Scientist: The target is calsequestrin from Passeriformes, possibly a single domain of it, and the starting design is a nanobody.

Target: PDGIHIVAFAEGDDPDGFEFLETLKEVARDKRGDPKFSILWIDPDDFPLLVPSWEDTFDIDLSRPQLGVVNGTDPAGSVWMDMEDEEDLPGPEEVLEWLEEVLEGEFGDDEDEDG

Starting design: DVQLVESGGGLVQPGGSLRLSCAASGRTFSNRDMGWFRQAPGKEREFVVAITPSGRTIDAVSLEGRFTISRDNAKNTVYLQINSLRPEDTAVYYCASWAPFGPGFLSLLYGSAYWGQGTLVTVSS

Predicted structure:
Amino acid sequence: PDGIHIVAFAEGDDPDGFEFLETLKEVARDKRGDPKFSILWIDPDDFPLLVPSWEDTFDIDLSRPQLGVVNGTDPAGSVWMDMEDEEDLPGPEEVLEWLEEVLEGEFGDDEDEDG
Amino acid sequence: DVQLVESGGGLVQPGGSLRLSCAASGRTFSNRDMGWFRQAPGKEREFVVAITPSGRTIDAVSLEGRFTISRDNAKNTVYLQINSLRPEDTAVYYCASWAPFGPGFLSLLYGSAYWGQGTLVTVSS
Repeated sequence: PDGIHIVAFAEGDDPDGFEFLETLKEVARDKRGDPKFSILWIDPDDFPLLVPSWEDTFDIDLSRPQLGVVNGTDPAGSVWMDMEDEEDLPGPEEVLEWLEEVLEGEFGDDEDEDG
Repeated sequence: DVQLVESGGGLVQPGGSLRLSCAASGRTFSNRDMGWFRQAPGKEREFVVAITPSGRTIDAVSLEGRFTISRDNAKNTVYLQINSLRPEDTAVYYCASWAPFGPGFLSLLYGSAYWGQGTLVTVSS
């Protein structure tokens, strides 16, 4: 296990998924060069047989865009951004602020490391 | 056990391209997720791209599609095509392989991976 990972679930062919991915690309460009902010994108439509297992593991709903910070040694302890209002996807500033808060060690981040 | 040997690294100029290879031996290759990571000096290891046995890919958002993975199961080899190289792409590139038939998502983020020894890519004018 390699520590903390930023994971985005978004359906690329869905309007909300596409919009969310565009937001994540902007965040990634803002943090270019910092691997700590590298974001993995998973399209749940590519993995239909595994979606139920992932939803159970992370306690999330993959029919909607999701952004989380996952510790490979404790996937069930992952932290997912609250997007309760489907019509209000977060903007780039909201995403970046949330990521910075979580990566500062609120949940599982920096367990093995100072720096 | 799976053994992975990367090759194809070297010195390239910005804007150039490289194709890295990763030869796998020791175990069945065709039913495994395979991937590429990189580590620049002084930085954490970073996911680049992965490919499933069926050819589906998992991508890093920040790399803007400049990195393309492919596999040739007959040769037990996975490839990484890197285009439009930038100085920030300078790193040691590692190939990885995951056990088949697990929870997926790269064994829930990198568990049970086998790693190669790496191949150095240097992008410099």

How does the nanobody sit?

Colleague: All structures and outcomes here are computed predictions, untested by experiment. Numbering runs sequentially along each chain, not by an antibody scheme.

Binder D59 and V61 make backbone hydrogen bonds to target W41 and I39. In the CDR2 loop, T52 and I58 rest on target F47, and R56 forms a salt bridge with target D46. The CDR3 loop brings F105, L108, L109 and Y110 against a largely nonpolar target surface that includes H5, V7, W54, V70 and P75.

Scientist: The first step is G to A at position 104, in CDR3. What happens?

Colleague: The glycine has no lasting contact with the target, and the mutation is computed to be neutral. Alanine finds no partner either, so its methyl group probably has little to offer. The starting design remains the best design so far, and only improvements carry forward.

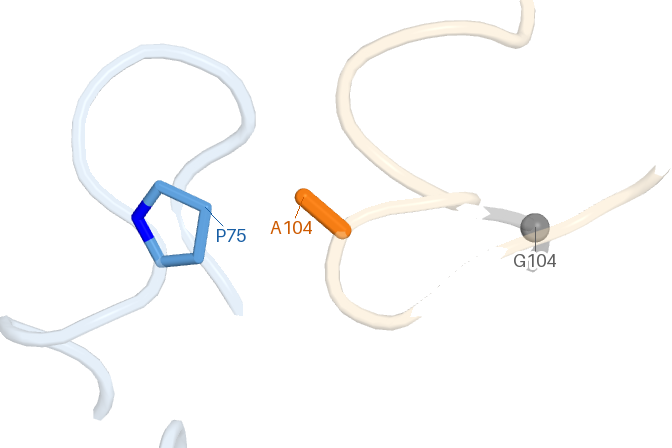
G to A at position 104 near target P75, with the old side chain in gray, the new in orange and target residues in blue. These views use one predicted model apiece and draw its polar contacts as dashes; only those that persist from model to model count as bonds in the text.

Scientist: What about P to L at position 103 with F to Y at position 105?

Colleague: Binder P103 grazes target L50 and W54, while F105 lies against target V7, I42 and W54. The modelled interface holds level. The pose shifts, with L103 reaching target L49 and Y105 hydrogen bonding to target S53. These gains may offset contacts lost by binder residues 108 to 110.

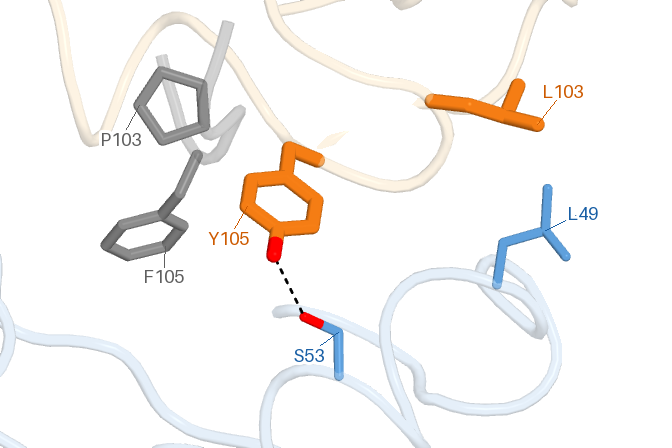
P to L at position 103 and F to Y at position 105, with target L49 and S53.

Scientist: And L to F at position 108?

Colleague: The leucine leans on target P75. Predicted binding is about the same. Phenylalanine meets that same proline, so the larger ring seems to add little.

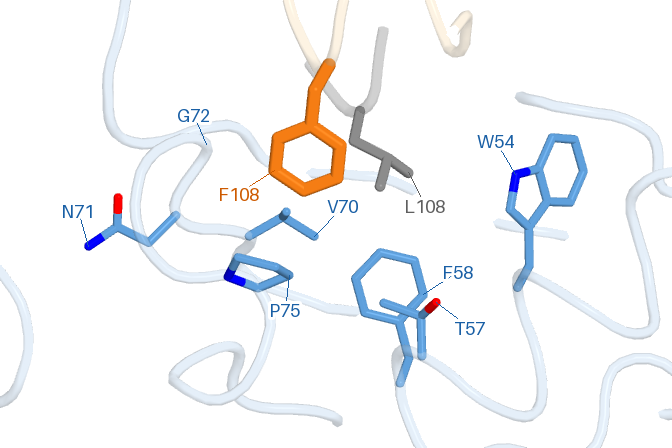
L to F at position 108, with target W54, F58, V70 and P75.

Scientist: Next is T to L at position 52 with L to W at position 109.

Colleague: Binder T52 touches target F47, and L109 sits against target H5 and V70. The modelled interface deteriorates sharply. L52 keeps the threonine's partner, but W109 has no stable contact, and binder L108 and Y110 lose theirs. Tryptophan may be too bulky here, though this step doesn't separate the two mutations.

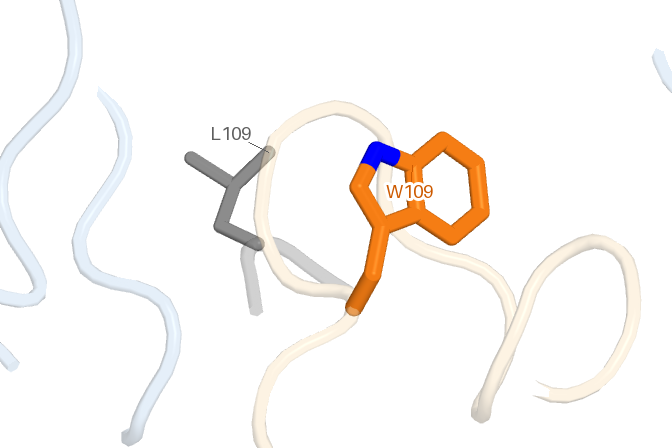
L to W at position 109, with no target residue near enough to draw.

Scientist: How does L to V at position 109 fare?

Colleague: Replacing that leucine on target H5 and V70 is computed to make little difference. Valine retains both partners, and binder Y110 picks up target L40. A smaller aliphatic side chain apparently fits too.

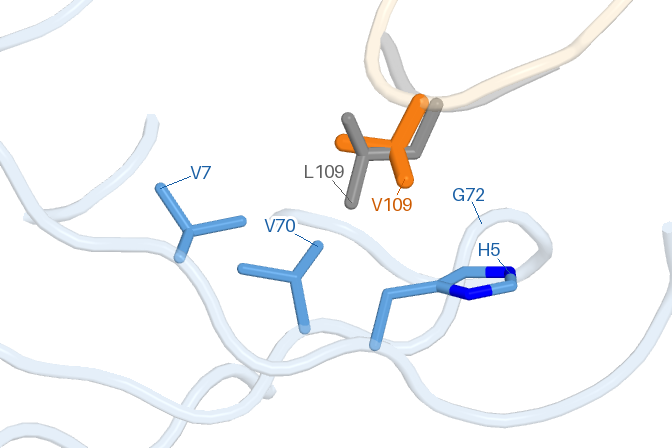
L to V at position 109, with target H5, V7, V70 and G72.

Scientist: What does L to P at position 108 do?

Colleague: It removes the leucine resting on target P75, and the result is expected to be a weaker binder. Proline makes no lasting contact, the pose moves, and binder F105 loses target V7 while L109 loses target H5 and V70. Proline's constrained backbone may pull its neighbors out of place.

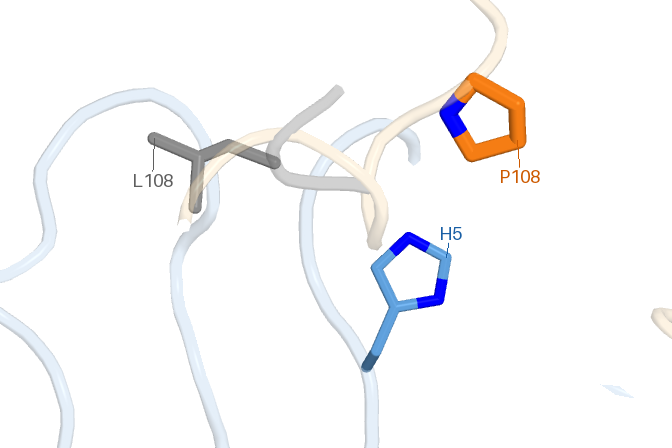
L to P at position 108, with target H5.

Scientist: Take I to L at position 58 together with F to H at position 105.

Colleague: Binder I58 covers target I42 and F47, and F105 covers target V7, I42 and W54. The pair is computed to be unfavorable. L58 keeps both partners, but in a shifted pose H105 only brushes target S53. The more polar histidine may suit the nonpolar patch poorly, although neither mutation is tested alone.

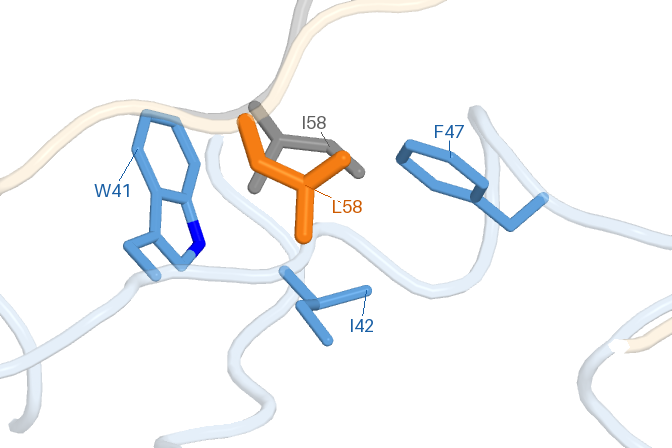
I to L at position 58, with target W41, I42 and F47.

Scientist: And Y to L at position 110?

Colleague: The tyrosine lies on target H5. The modelled interface neither improves nor deteriorates. Leucine turns to target G72 and P75, and binder L106 gains target W54, while binder F105 and L108 give up contacts. It looks like an even trade.

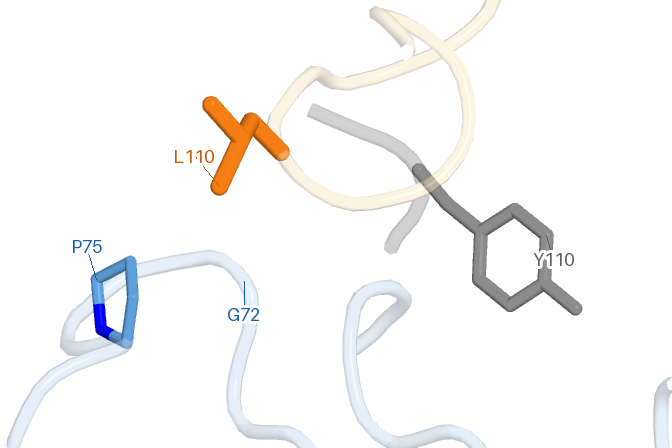
Y to L at position 110, with target G72 and P75.

Scientist: What of R to L at position 56 with L to R at position 108?

Colleague: Binder R56 has its salt bridge to target D46, and L108 touches target P75. Together the mutations are computed to be neutral. L56 rests on target D46 and F47, while R108 has no steady partner. A new salt bridge from binder E88 to target R32 may help compensate for the losses.

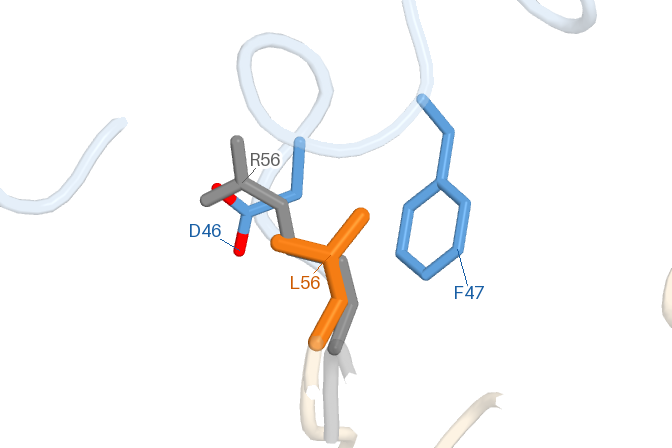
R to L at position 56, with target D46 and F47.

Scientist: Now T to I at position 52 with I to M at position 58?

Colleague: Both original residues touch target F47, and I58 also meets target I42. This is expected to be an equally strong binder. The replacements keep the same partners, suggesting that this patch accepts several nonpolar shapes.

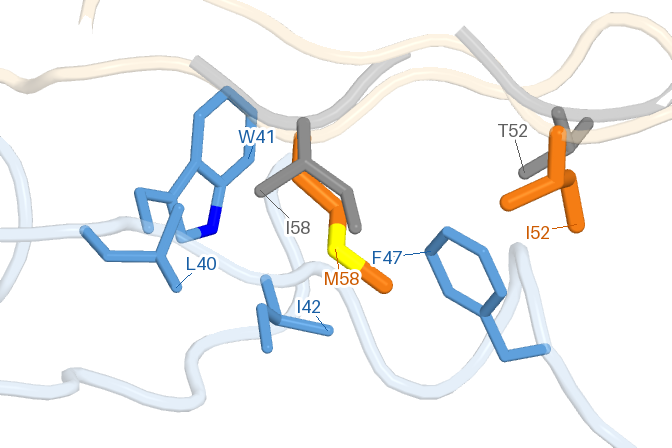
T to I at position 52 and I to M at position 58, with target L40, W41, I42 and F47.

Scientist: Suppose T to I at position 52 comes with L to R at position 109.

Colleague: The threonine sits on target F47, the leucine on target H5 and V70. This step is computed to be strongly unfavorable. The nanobody can't be placed reliably, so there are no new contacts to interpret. Since I52 is tolerated in the previous step, a large, charged arginine at a nonpolar site is the likelier cause.

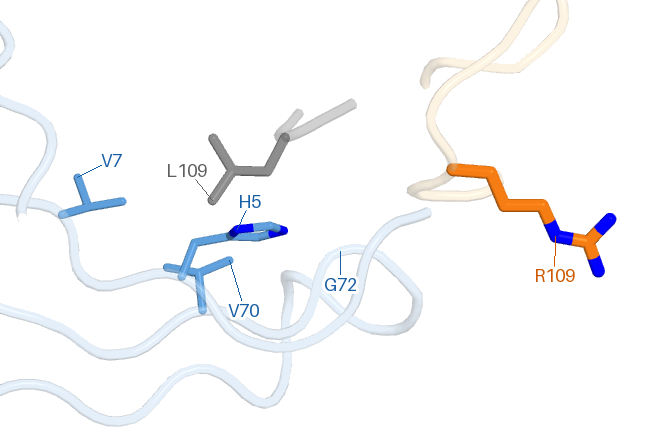
L to R at position 109, overlaid on the earlier design's pose, with target H5, V7, V70 and G72.

Scientist: What happens with L to N at position 108?

Colleague: Again the leucine starts on target P75. The modelled interface improves, making this the best design so far. Asparagine has no stable contact itself, but the pose shifts. Binder F105 leaves target V7, I42 and W54, binder L106 takes up target V7, P103 meets target S53, and E88 forms a salt bridge with target R32. Asparagine may favor a different loop arrangement, so the benefit seems indirect.

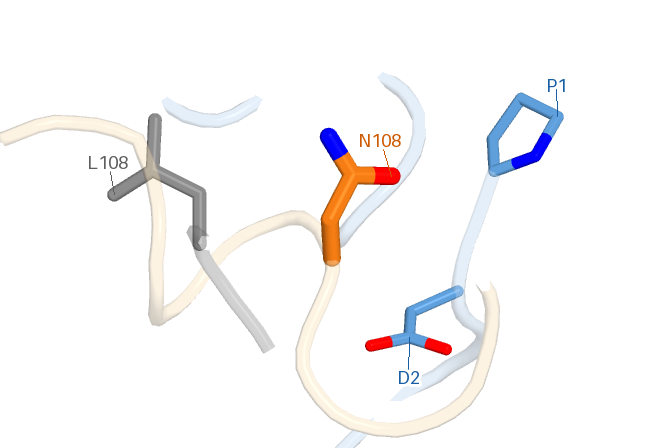
L to N at position 108, with target P1 and D2.

Scientist: With N108 carried forward, what about R to G at position 56 and G to L at position 104?

Colleague: Binder R56 now rests on target D46 without the salt bridge, and G104 has no regular partner. The variant is expected to be a stronger binder and becomes the best design so far. G56 only skims target D46 and F47, and L104 makes no lasting contact. Elsewhere, binder D59 settles against target W41, K43 loses target G33 and P35, and R86 moves away from the similarly charged target R32. Closer packing or less repulsion might help, but neither mutation can be credited alone.

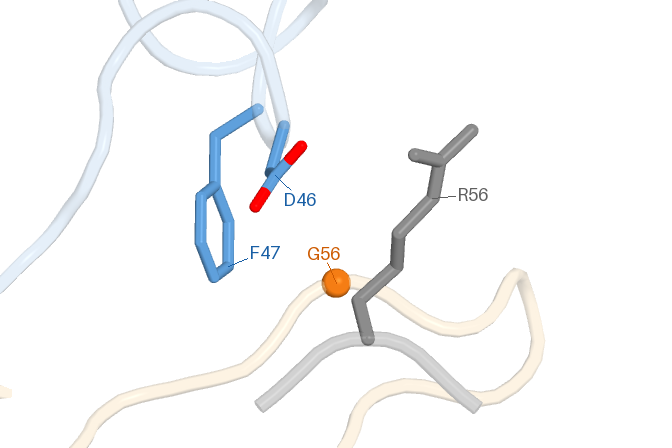
R to G at position 56, with target D46 and F47.

Scientist: Keeping those too, what follows from P to Y at position 103 with Y to E at position 110?

Colleague: Binder P103 has no steady contact in this design, and Y110 touches target H5. The modelled interface is about as good as before. Y103 grazes target L50 and W54, E110 has no firm partner, and binder R86 is back near target R32. The tyrosine's contact appears dispensable, and that repulsion may matter little.

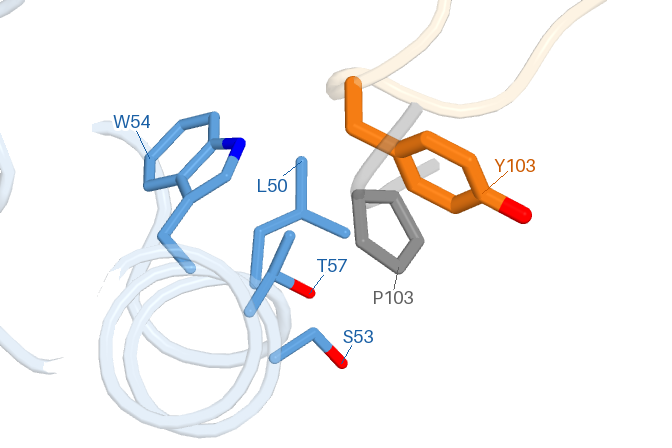
P to Y at position 103, with target L50, S53, W54 and T57.

Scientist: And L to P at position 106?

Colleague: The leucine nestles against target V7 and V70, and its backbone hydrogen bonds to target H5. The mutation is computed to be neutral. Proline loses that bond but contacts target V7 and I42, which probably preserves enough nonpolar packing.

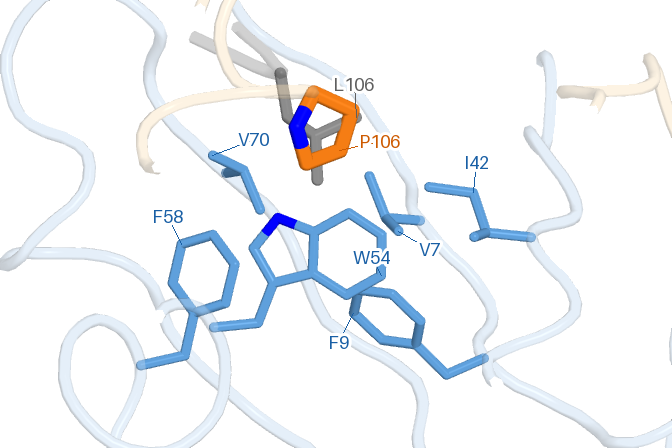
L to P at position 106, with target V7, F9, I42, W54, F58 and V70.

Scientist: How about P to W at position 53, in CDR2?

Colleague: This proline doesn't engage the target consistently, and predicted binding stays level. Tryptophan doesn't engage it either, which may be why its bulk is tolerated. Meanwhile binder L106 trades packing against target V7 for H5.

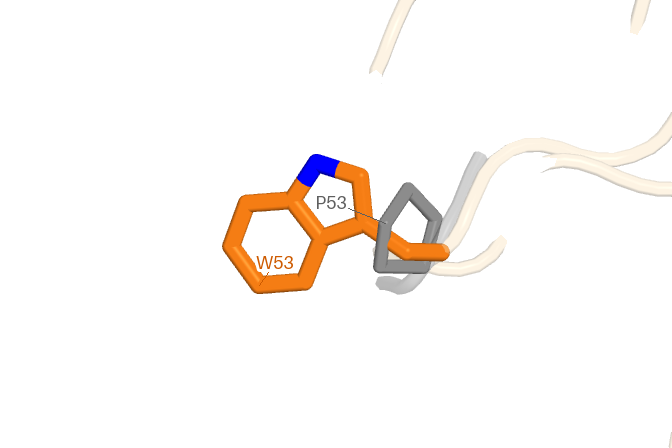
P to W at position 53, with no target residue near enough to draw.

Scientist: What comes of T to W at position 57 with P to Q at position 103?

Colleague: Binder T57 lightly touches target W41, D46 and F47, while P103 has no regular partner. The modelled interface deteriorates. W57 still brushes target W41 and F47, and Q103 gains a hydrogen bond to target S53. These contacts don't explain the decline.

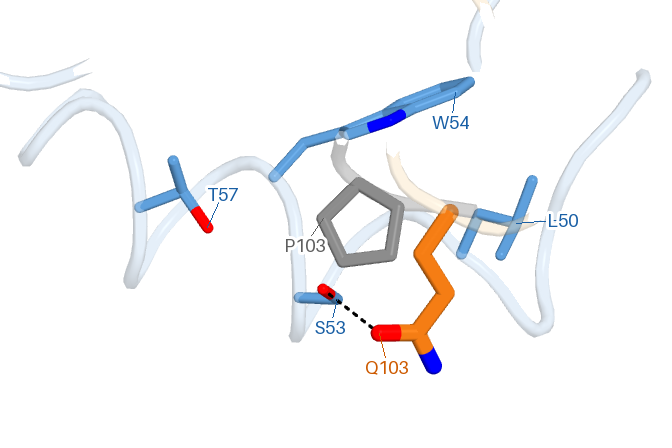
P to Q at position 103, with target L50, S53, W54 and T57.

Scientist: And L to D at position 106?

Colleague: That replaces the leucine on target V7 and V70, whose backbone bonds to target H5. The result is expected to be a weaker binder. Aspartate loses those contacts and merely grazes target G72. Unlike leucine or proline, a carboxylate is costly to remove from water, which probably keeps it off this patch.

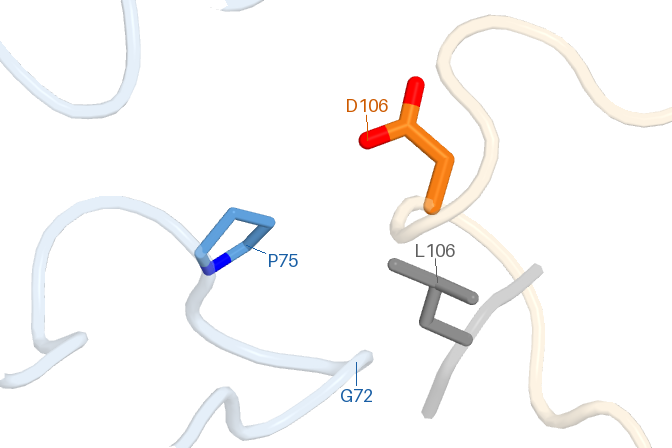
L to D at position 106, with target G72 and P75.

Scientist: Which design is best overall?

Colleague: The one with R to G at position 56, G to L at position 104 and L to N at position 108. It is expected to be a much stronger binder than the start, and its interface is modelled with confidence.

Final design: DVQLVESGGGLVQPGGSLRLSCAASGRTFSNRDMGWFRQAPGKEREFVVAITPSGGTIDAVSLEGRFTISRDNAKNTVYLQINSLRPEDTAVYYCASWAPFGPLFLSNLYGSAYWGQGTLVTVSS

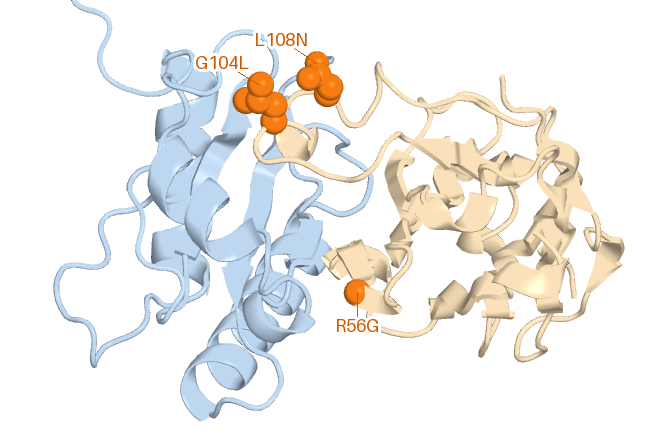
The whole final complex, with the target in pale blue, the binder in pale orange and side chains that differ from the start as orange spheres.

Scientist: So what does this target want from a binder?

Colleague: The predictions favor backbone pairing of binder D59 and V61 with target W41 and I39, surrounded by nonpolar packing. Binder V61 also meets target L24 and K25, binder F47 meets target L40, and binder T52 and I58 meet target F47 and I42. Isoleucine at 52 with methionine at 58 is tolerated. The acidic binder residues E64 and E88 form salt bridges with target R29 and R32.

In CDR3, the predictions favor modest nonpolar side chains facing the target's H5, V7 and V70 patch: leucine or proline at 106, and leucine or valine at 109. They also prefer asparagine at 108, and glycine at 56 together with leucine at 104, though these make little direct contact. They argue against aspartate at 106 and proline at 108. On the less certain evidence of paired mutations, they also disfavor histidine at 105, tryptophan at 57 combined with glutamine at 103, and especially tryptophan or arginine at 109.